# Fitting an antibody Fv to the protein component of ribonuclease P

An arginine on a loop between a helix and a strand was the landmark of this site on the ribonuclease P protein component from Mycoplasmatota. The binder set against it was an antibody Fv. Every structure and binding outcome described here came from computation, and none was measured.

Target sequence: MKKEYRVKKSSEIEMIIRTRQSRGNRYFVLYKNENHEKPHFRYAVSVSKKFGNAVKRNQIKRRVREIISNLDIVNLYDIFVVVKNDARALNFTEIKNSIEGLMEKQNILRRKDNEKDN

Starting binder: VH: QVQLVQSGAEVKKPGSSVKVSCKASGGTFSRDHYSWVRQAPGQGLEYLGEVALLVGFLNYNKKFKGRVTITADKSTSTAYMELSSLRSEDTAVYYCARDDVWTDDVPPYSQYWGQGTMVTVSS VL: DVVMTQSPLSLPVTLGQPASISCRSSQSLDGSSMRALLNWFQQRPGQSPRRLIYKVSDRASGVPDRFSGSGSGTDFTLKISRVEAEDVGVYYCMQREGTTYTFGQGTKLEIK

Here is the predicted structure of the unmutated complex.
Amino acid sequence: MKKEYRVKKSSEIEMIIRTRQSRGNRYFVLYKNENHEKPHFRYAVSVSKKFGNAVKRNQIKRRVREIISNLDIVNLYDIFVVVKNDARALNFTEIKNSIEGLMEKQNILRRKDNEKDN
Amino acid sequence: QVQLVQSGAEVKKPGSSVKVSCKASGGTFSRDHYSWVRQAPGQGLEYLGEVALLVGFLNYNKKFKGRVTITADKSTSTAYMELSSLRSEDTAVYYCARDDVWTDDVPPYSQYWGQGTMVTVSS
Amino acid sequence: DVVMTQSPLSLPVTLGQPASISCRSSQSLDGSSMRALLNWFQQRPGQSPRRLIYKVSDRASGVPDRFSGSGSGTDFTLKISRVEAEDVGVYYCMQREGTTYTFGQGTKLEIK
């Protein structure tokens, strides 16, 4: 995933959090905010130091970024993914399914033909 | 099922501090957002600050410039707001509010308010 | 600094009649992040506030459908299609500005 898709400034991440547009499960919390000023979506990932050592934290960050890079995300949004400690137990497929489920419930993914319920 | 119970009324002298507690029952304390709002007698609502515990985010109303401190104790599911250097104009009812993260068990934008804590600042 | 100005400040209404409360922001809220933080609150006599409307027009859980929110730019409106006795109280709009949230002055709704 290219660096231009990353939200890096703390103030921008704080804005996403303050919208309180959030959806969570046991493993992750996903915040979203509309961003009309960028040509594409952006994202940030947070993992607390209590999740594990630097190797474990970097590994889960890489997996989440990989999943995000393969999703058809609407250009409107800045998103912030918070990794909860219980996600330590998940394999890649479980992480993928969990994050995709949250993004679908948040209406962040582009709808495919004949799959939209209007 | 979710209740926010605040500490009792307090009478304080100018220049002192007050610490109001907000104990949560139900829900998931460490995941949710807590905010503090006050209301002077006969007046409207005024935001003091907020904390999102999961990410360690704190935000304060700049009007209060370091006089407000928001903390939390996860072991007791209790949020706190401390206002220092009290003045007579700080006399108000202080409320805590909780905004839940939406999950399968929690409706979108669920919000709960404490009963309020009257703080009176007088000499 | 953003100022949220409500009108009217006092609103006597006959039971069953509609009510409309205006909230004007000193700055446009057409930016996407600002609309997400435009809320309406109700405070019944002797009670804590509760959120009625978020994101300009979305009703909070448990809020009757006689309450509706609308607006864009600087002008926002809370409508009650048919006022009931339980609707007595003070109504506040709120939106985020910088590092704080700003409430309007409040509109006291009373039954004539």

Numbering runs sequentially along each chain, and binder residues are marked heavy or light. The landmark, target R20, formed salt bridges with heavy E50 and D99 in the starting model. CDR-H2 lay across the neighboring helix and sheet, while CDR-H3 followed the strand bearing target R23 and G24. Each mutant was built on, and compared with, the best design so far, called the parent.

## The light-chain edge

Carrying light S32->R, K55->T and G98->F, the binder was predicted to bind worse than the parent. Light G98 in CDR-L3 had made a backbone hydrogen bond to target R18, which phenylalanine only grazed. Light T55 gave up a faint contact with target Q21, and light R32 brushed target E34 where serine had brushed H36. The lost hydrogen bond may have outweighed new CDR-L1 packing on target M15, E34 and H36, but the mutations were not separated. None was kept.

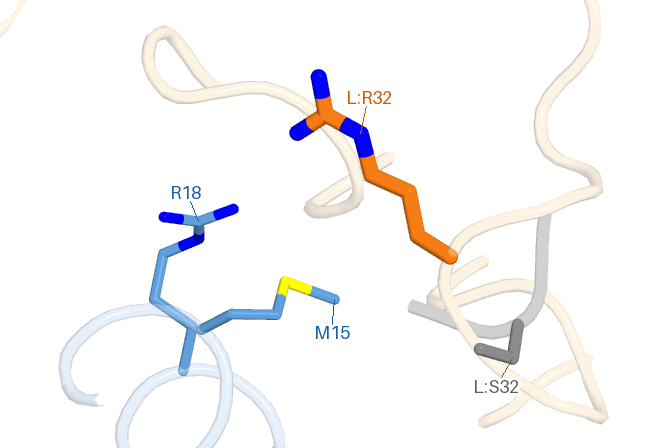
Light S32->R with target M15 and R18, the old binder laid onto the new pose, showing the old side chain in gray, the new in orange and target residues in blue. These views use one predicted model apiece and draw its polar contacts as dashes; a bond that most other predictions lack is treated as absent in the text.

## The strands and their flanking lysines

Heavy D104->W had a strongly unfavorable effect on predicted binding. This CDR-H3 aspartate had formed salt bridges with target R23 and K105, whereas the mutant could not be placed reliably on the target. A bulky, neutral ring was presumably a poor substitute for an acid between positive charges, and the parent stayed.

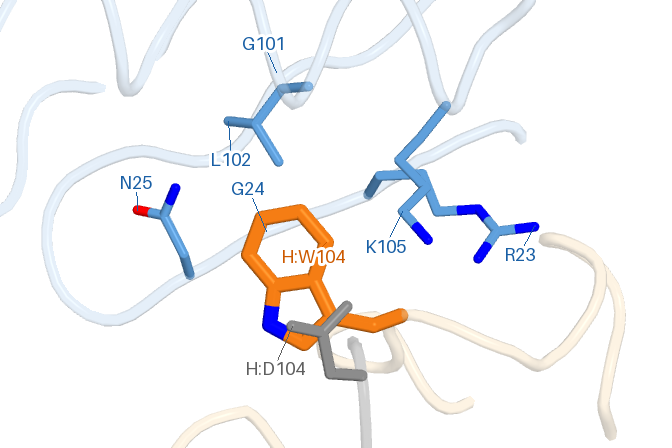
Heavy D104->W with target R23, G24, N25 and K105.

For binding to the target, heavy R31->D was predicted to be beneficial. The CDR-H1 arginine had held its positive charge near target K84. Aspartate made no steady contact in this model, but heavy L54 now packed against K84, while light G98 lost its hydrogen bond to target R18. Relief of repulsion was the likely explanation, since removing a badly placed charge can help without adding a bond. This mutant became the parent.

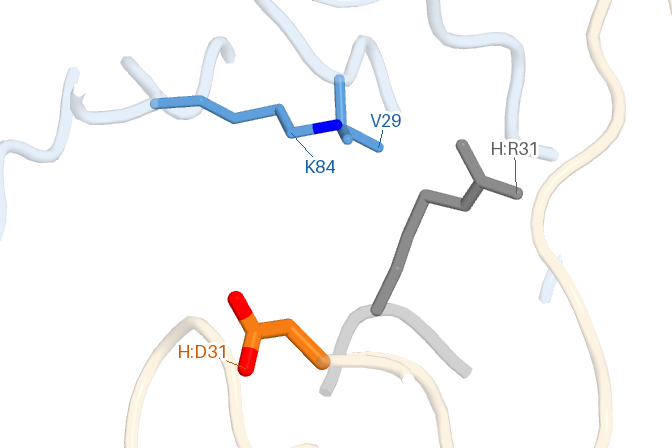
Heavy R31->D with target V29 and K84.

Under heavy V101->N, the computed affinity fell steeply. The CDR-H3 valine had rested against target R23 and V29 on the sheet, and with asparagine no dependable binding arrangement emerged. Although similar in size, asparagine needs hydrogen-bond partners when buried, which this spot probably did not offer. Valine was retained.

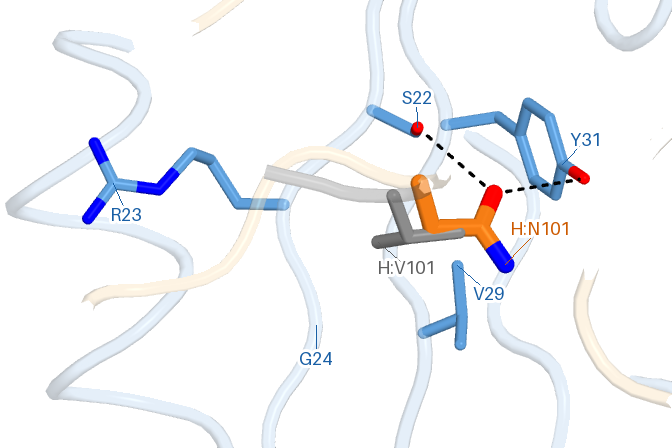
Heavy V101->N with target S22, R23, G24, V29 and Y31.

The combination of heavy S35->Y, heavy W102->Y and light L37->G was worth a look because it left predicted binding about level. Heavy Y102 preserved the tryptophan's packing on target R23 and its backbone hydrogen bond with G24, suggesting that neither required tryptophan. The other mutations removed only glancing contacts. The light chain gained contacts with target R18, R20 and Q21, while heavy D99 stopped packing on R20. The parent was unchanged.

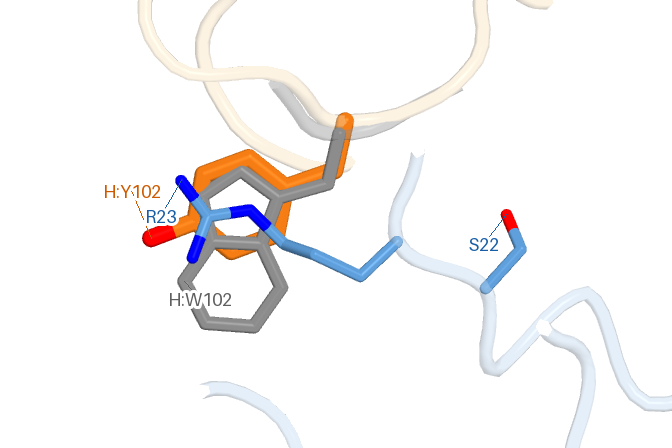
Heavy W102->Y with target S22 and R23.

## The arginine loop and the helix

With heavy D99->S, heavy Y109->F and light Y101->R, the binder was predicted to bind far worse than the parent. Heavy D99 had formed a salt bridge with target R20, heavy Y109 had packed against it, and light Y101 had skimmed target R18 and R20. The mutant's placement was too uncertain to read contacts from. Removing an acid while adding a positive charge beside these arginines plausibly spoiled the charge match, though no single mutation could be blamed. All were dropped.

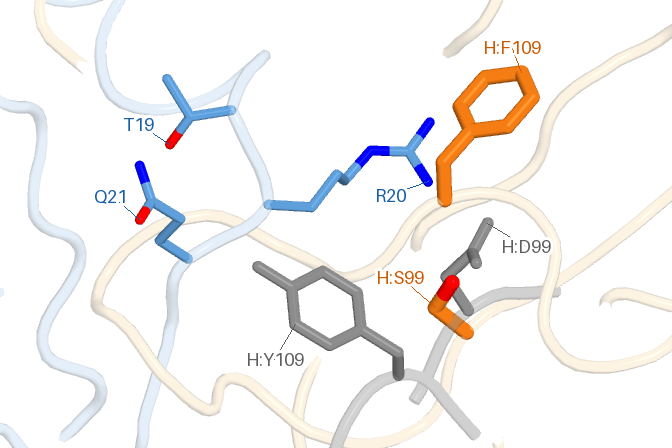
Heavy Y109->F and D99->S with target T19, R20 and Q21, the mutant laid onto the earlier design's pose.

Heavy F57->W had a neutral effect on modelled binding. Either ring at this CDR-H2 position lay against target E14, I17 and R18 on the helix, so the larger one reached no new partner. Elsewhere, light R96 gained packing on target R20 and heavy L54 lost it on target K84. Phenylalanine stayed.

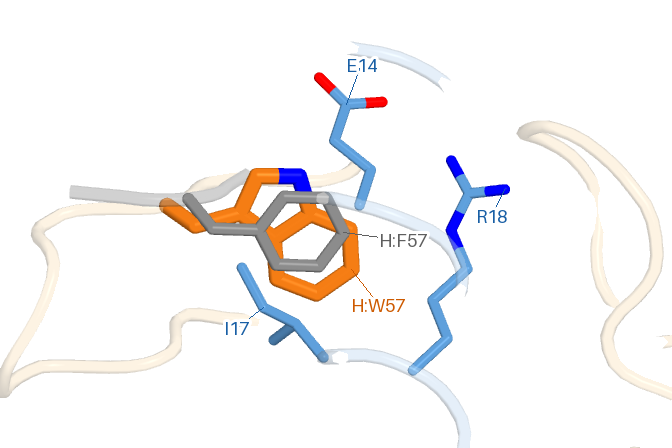
Heavy F57->W with target E14, I17 and R18.

## Where CDR-H3 met the target backbone

For predicted binding, heavy W102->A was highly beneficial. Alanine still touched target R23 and kept the backbone hydrogen bond with G24. Heavy T103 exchanged packing on target G24 for a backbone hydrogen bond to R23, heavy V101 reached target S22, and light G98 regained its bond to target R18. A small side chain apparently let the loop settle along the strand in a way that tryptophan, and perhaps the earlier tyrosine, had not. This mutant became the parent.

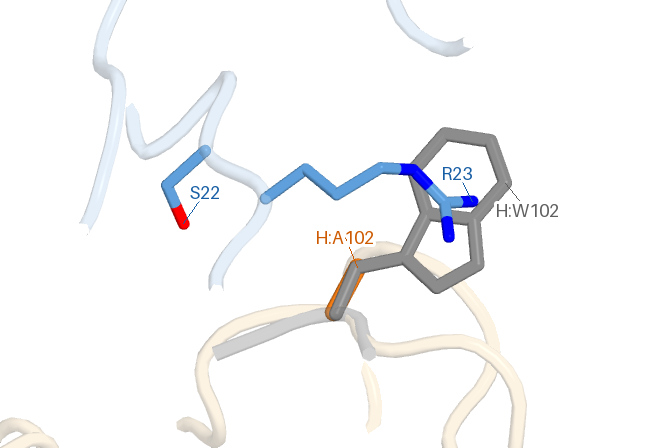
Heavy W102->A with target S22 and R23.

Under heavy F57->M, A102->P and D104->E, the expected affinity moved downward. Methionine covered the same helix residues as phenylalanine. Proline kept the bond with target G24 but packed on S22 instead of R23, and glutamate bridged to target K105 but no longer to R23. Heavy L54 and V55 also lost some packing. A looser hold on target R23 was one plausible cause, and the parent was retained.

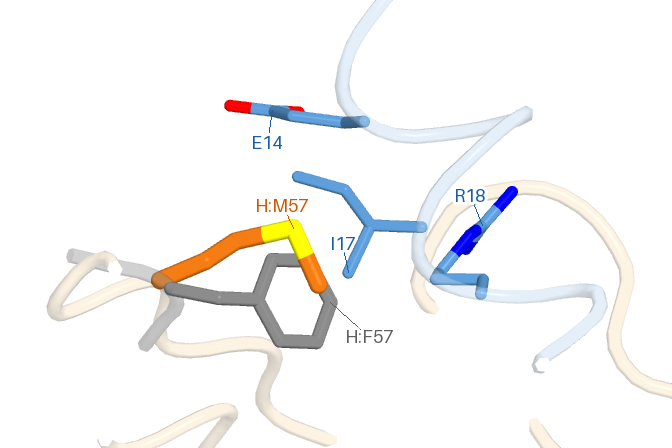
Heavy F57->M with target E14, I17 and R18.

## Around target R18 and R20

Heavy D100->L with light R96->S and Y101->D deserved a look because it improved predicted binding. In CDR-L3, serine removed a positive charge that had sat near target R20. Light D101 formed a salt bridge with target R18, where the parent's tyrosine had made no lasting contact, and heavy E50 now bridged to R18 as well. Heavy L100 merely grazed target S22. A better charge match around the arginines seemed the likeliest reason, although the credit belonged to the set, which was carried forward as the parent.

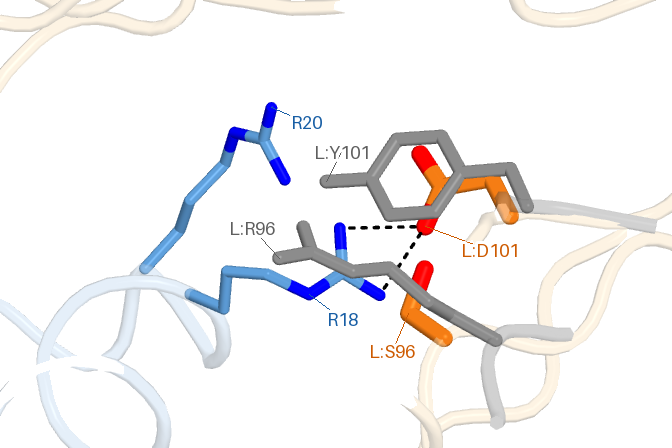
Light R96->S and Y101->D with target R18 and R20, the old binder laid onto the new pose.

Carrying heavy N59->D, heavy D99->Y and light R35->K, the binder was expected to bind like the parent. Heavy D59 gained a salt bridge to target R18 as heavy E50 lost its own. Heavy Y99 packed on target R20 without the former charge pairing, while light S96 gained a hydrogen bond to that arginine. Light K35 only brushed target E34. Gains and losses may have cancelled, and the mutations were not kept.

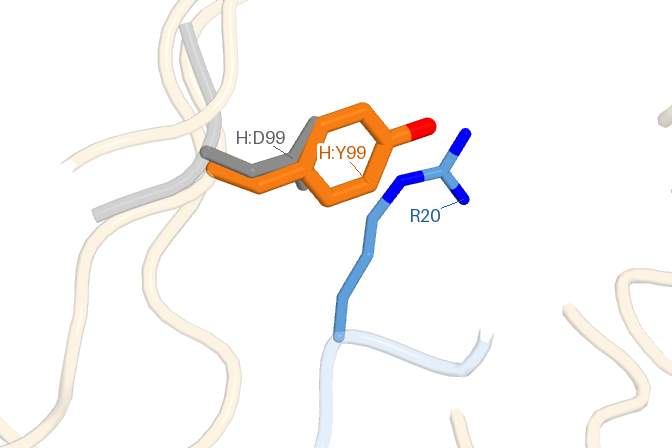
Heavy D99->Y with target R20.

Light T99->I had no clear effect on computed binding. The CDR-L3 threonine had lightly touched target M15 and R18, and isoleucine made a backbone hydrogen bond to R18. The contacts did not explain why this brought no gain. Threonine remained.

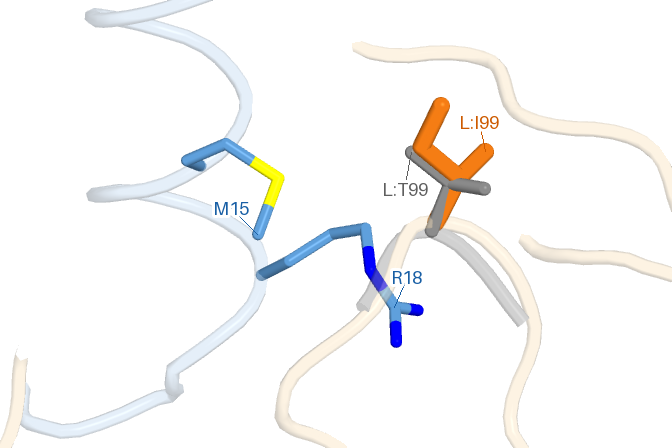
Light T99->I with target M15 and R18.

For binding to the target, heavy L53->Q, heavy D99->L and light R35->K together were predicted to be neutral. Heavy position 53 and light position 35 had no steady target contact before or after. Heavy L99 kept the packing on target R20 but lost the salt bridge, and light S96 again supplied a hydrogen bond. The acid at heavy 99 thus appeared dispensable in this parent, perhaps because its surroundings had become less positive. The parent stood.

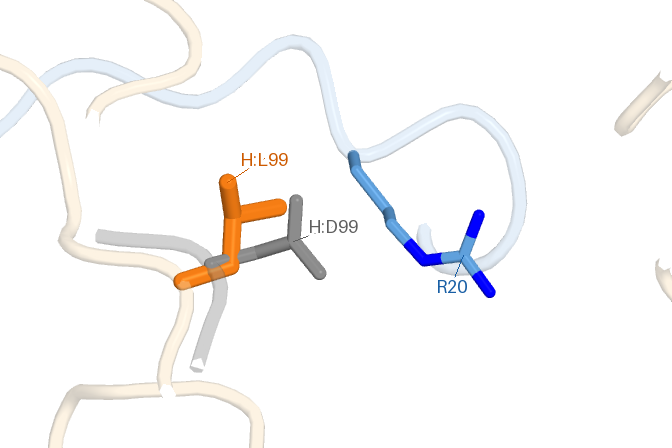
Heavy D99->L with target R20.

## The helix face and the adjoining loop

Under heavy F57->L, the modelled affinity hardly moved. Leucine still lay against target E14 and I17 but no longer packed on R18. Taken with the tryptophan mutant, this suggested that the helix accepted hydrophobic side chains of varied size, aromatic or not. The mutation was not adopted.

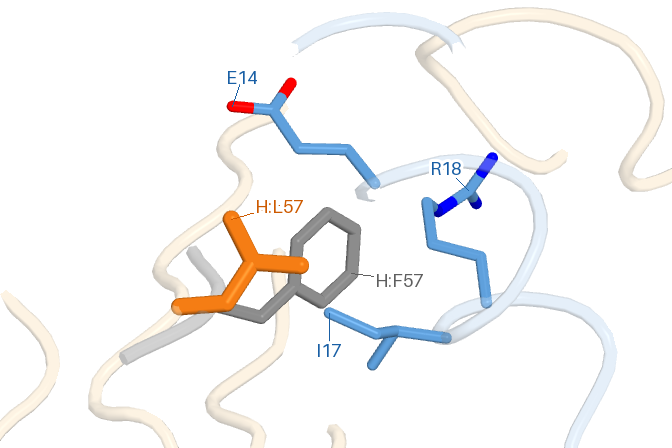
Heavy F57->L with target E14, I17 and R18.

Heavy D31->G, heavy Y109->F and light R35->Q merited a look because together they left predicted binding much the same. Glycine gave up the salt bridge that heavy D31 made with target K84 in this parent, supporting the idea that removing the original arginine had mattered most. Heavy F109 kept its packing on target R20 and Q21 but, lacking a hydroxyl, lost the hydrogen bond to the T19 backbone. Light Q35 just reached target E34. The parent was kept.

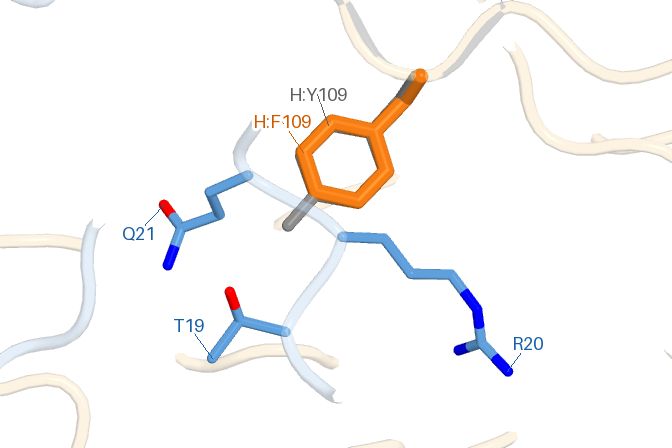
Heavy Y109->F with target T19, R20 and Q21.

## The whole interface

The best design carried heavy R31->D, D100->L and W102->A with light R96->S and Y101->D. It was predicted to bind far better than the start, and its interface was modelled with confidence.

Final binder: VH: QVQLVQSGAEVKKPGSSVKVSCKASGGTFSDDHYSWVRQAPGQGLEYLGEVALLVGFLNYNKKFKGRVTITADKSTSTAYMELSSLRSEDTAVYYCARDLVATDDVPPYSQYWGQGTMVTVSS VL: DVVMTQSPLSLPVTLGQPASISCRSSQSLDGSSMRALLNWFQQRPGQSPRRLIYKVSDRASGVPDRFSGSGSGTDFTLKISRVEAEDVGVYYCMQSEGTTDTFGQGTKLEIK

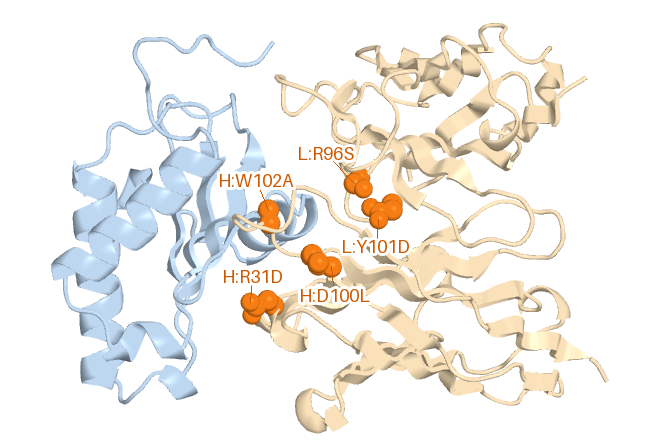
The whole final complex, with the target in pale blue, the binder in pale orange and the side chains that differ from the start as orange spheres.

The predictions favored a binder that met this positively charged site with acidic or neutral side chains. Heavy E50, heavy D99 and light D101 paired with the target arginines R18 and R20, although tyrosine or leucine could stand in at heavy 99 in the later parent. Heavy D104 paired with target K105 and was best left as aspartate. Arginine was disfavored at heavy 31 and, judging from combined mutations only, at light 96 and 101.

Along the target strand, the predictions favored a compact hydrophobic residue at heavy 101 and a small alanine at heavy 102, whose backbone bonded to target S22 and G24. Heavy L54 and V55 covered the sheet, heavy 57 tolerated several hydrophobic shapes against the helix, and an aromatic ring at heavy 109 rested on target R20 and Q21. The clearest things to avoid were a polar amide at heavy 101, tryptophan at heavy 102 or 104, and positive charge facing the target's arginines and lysines.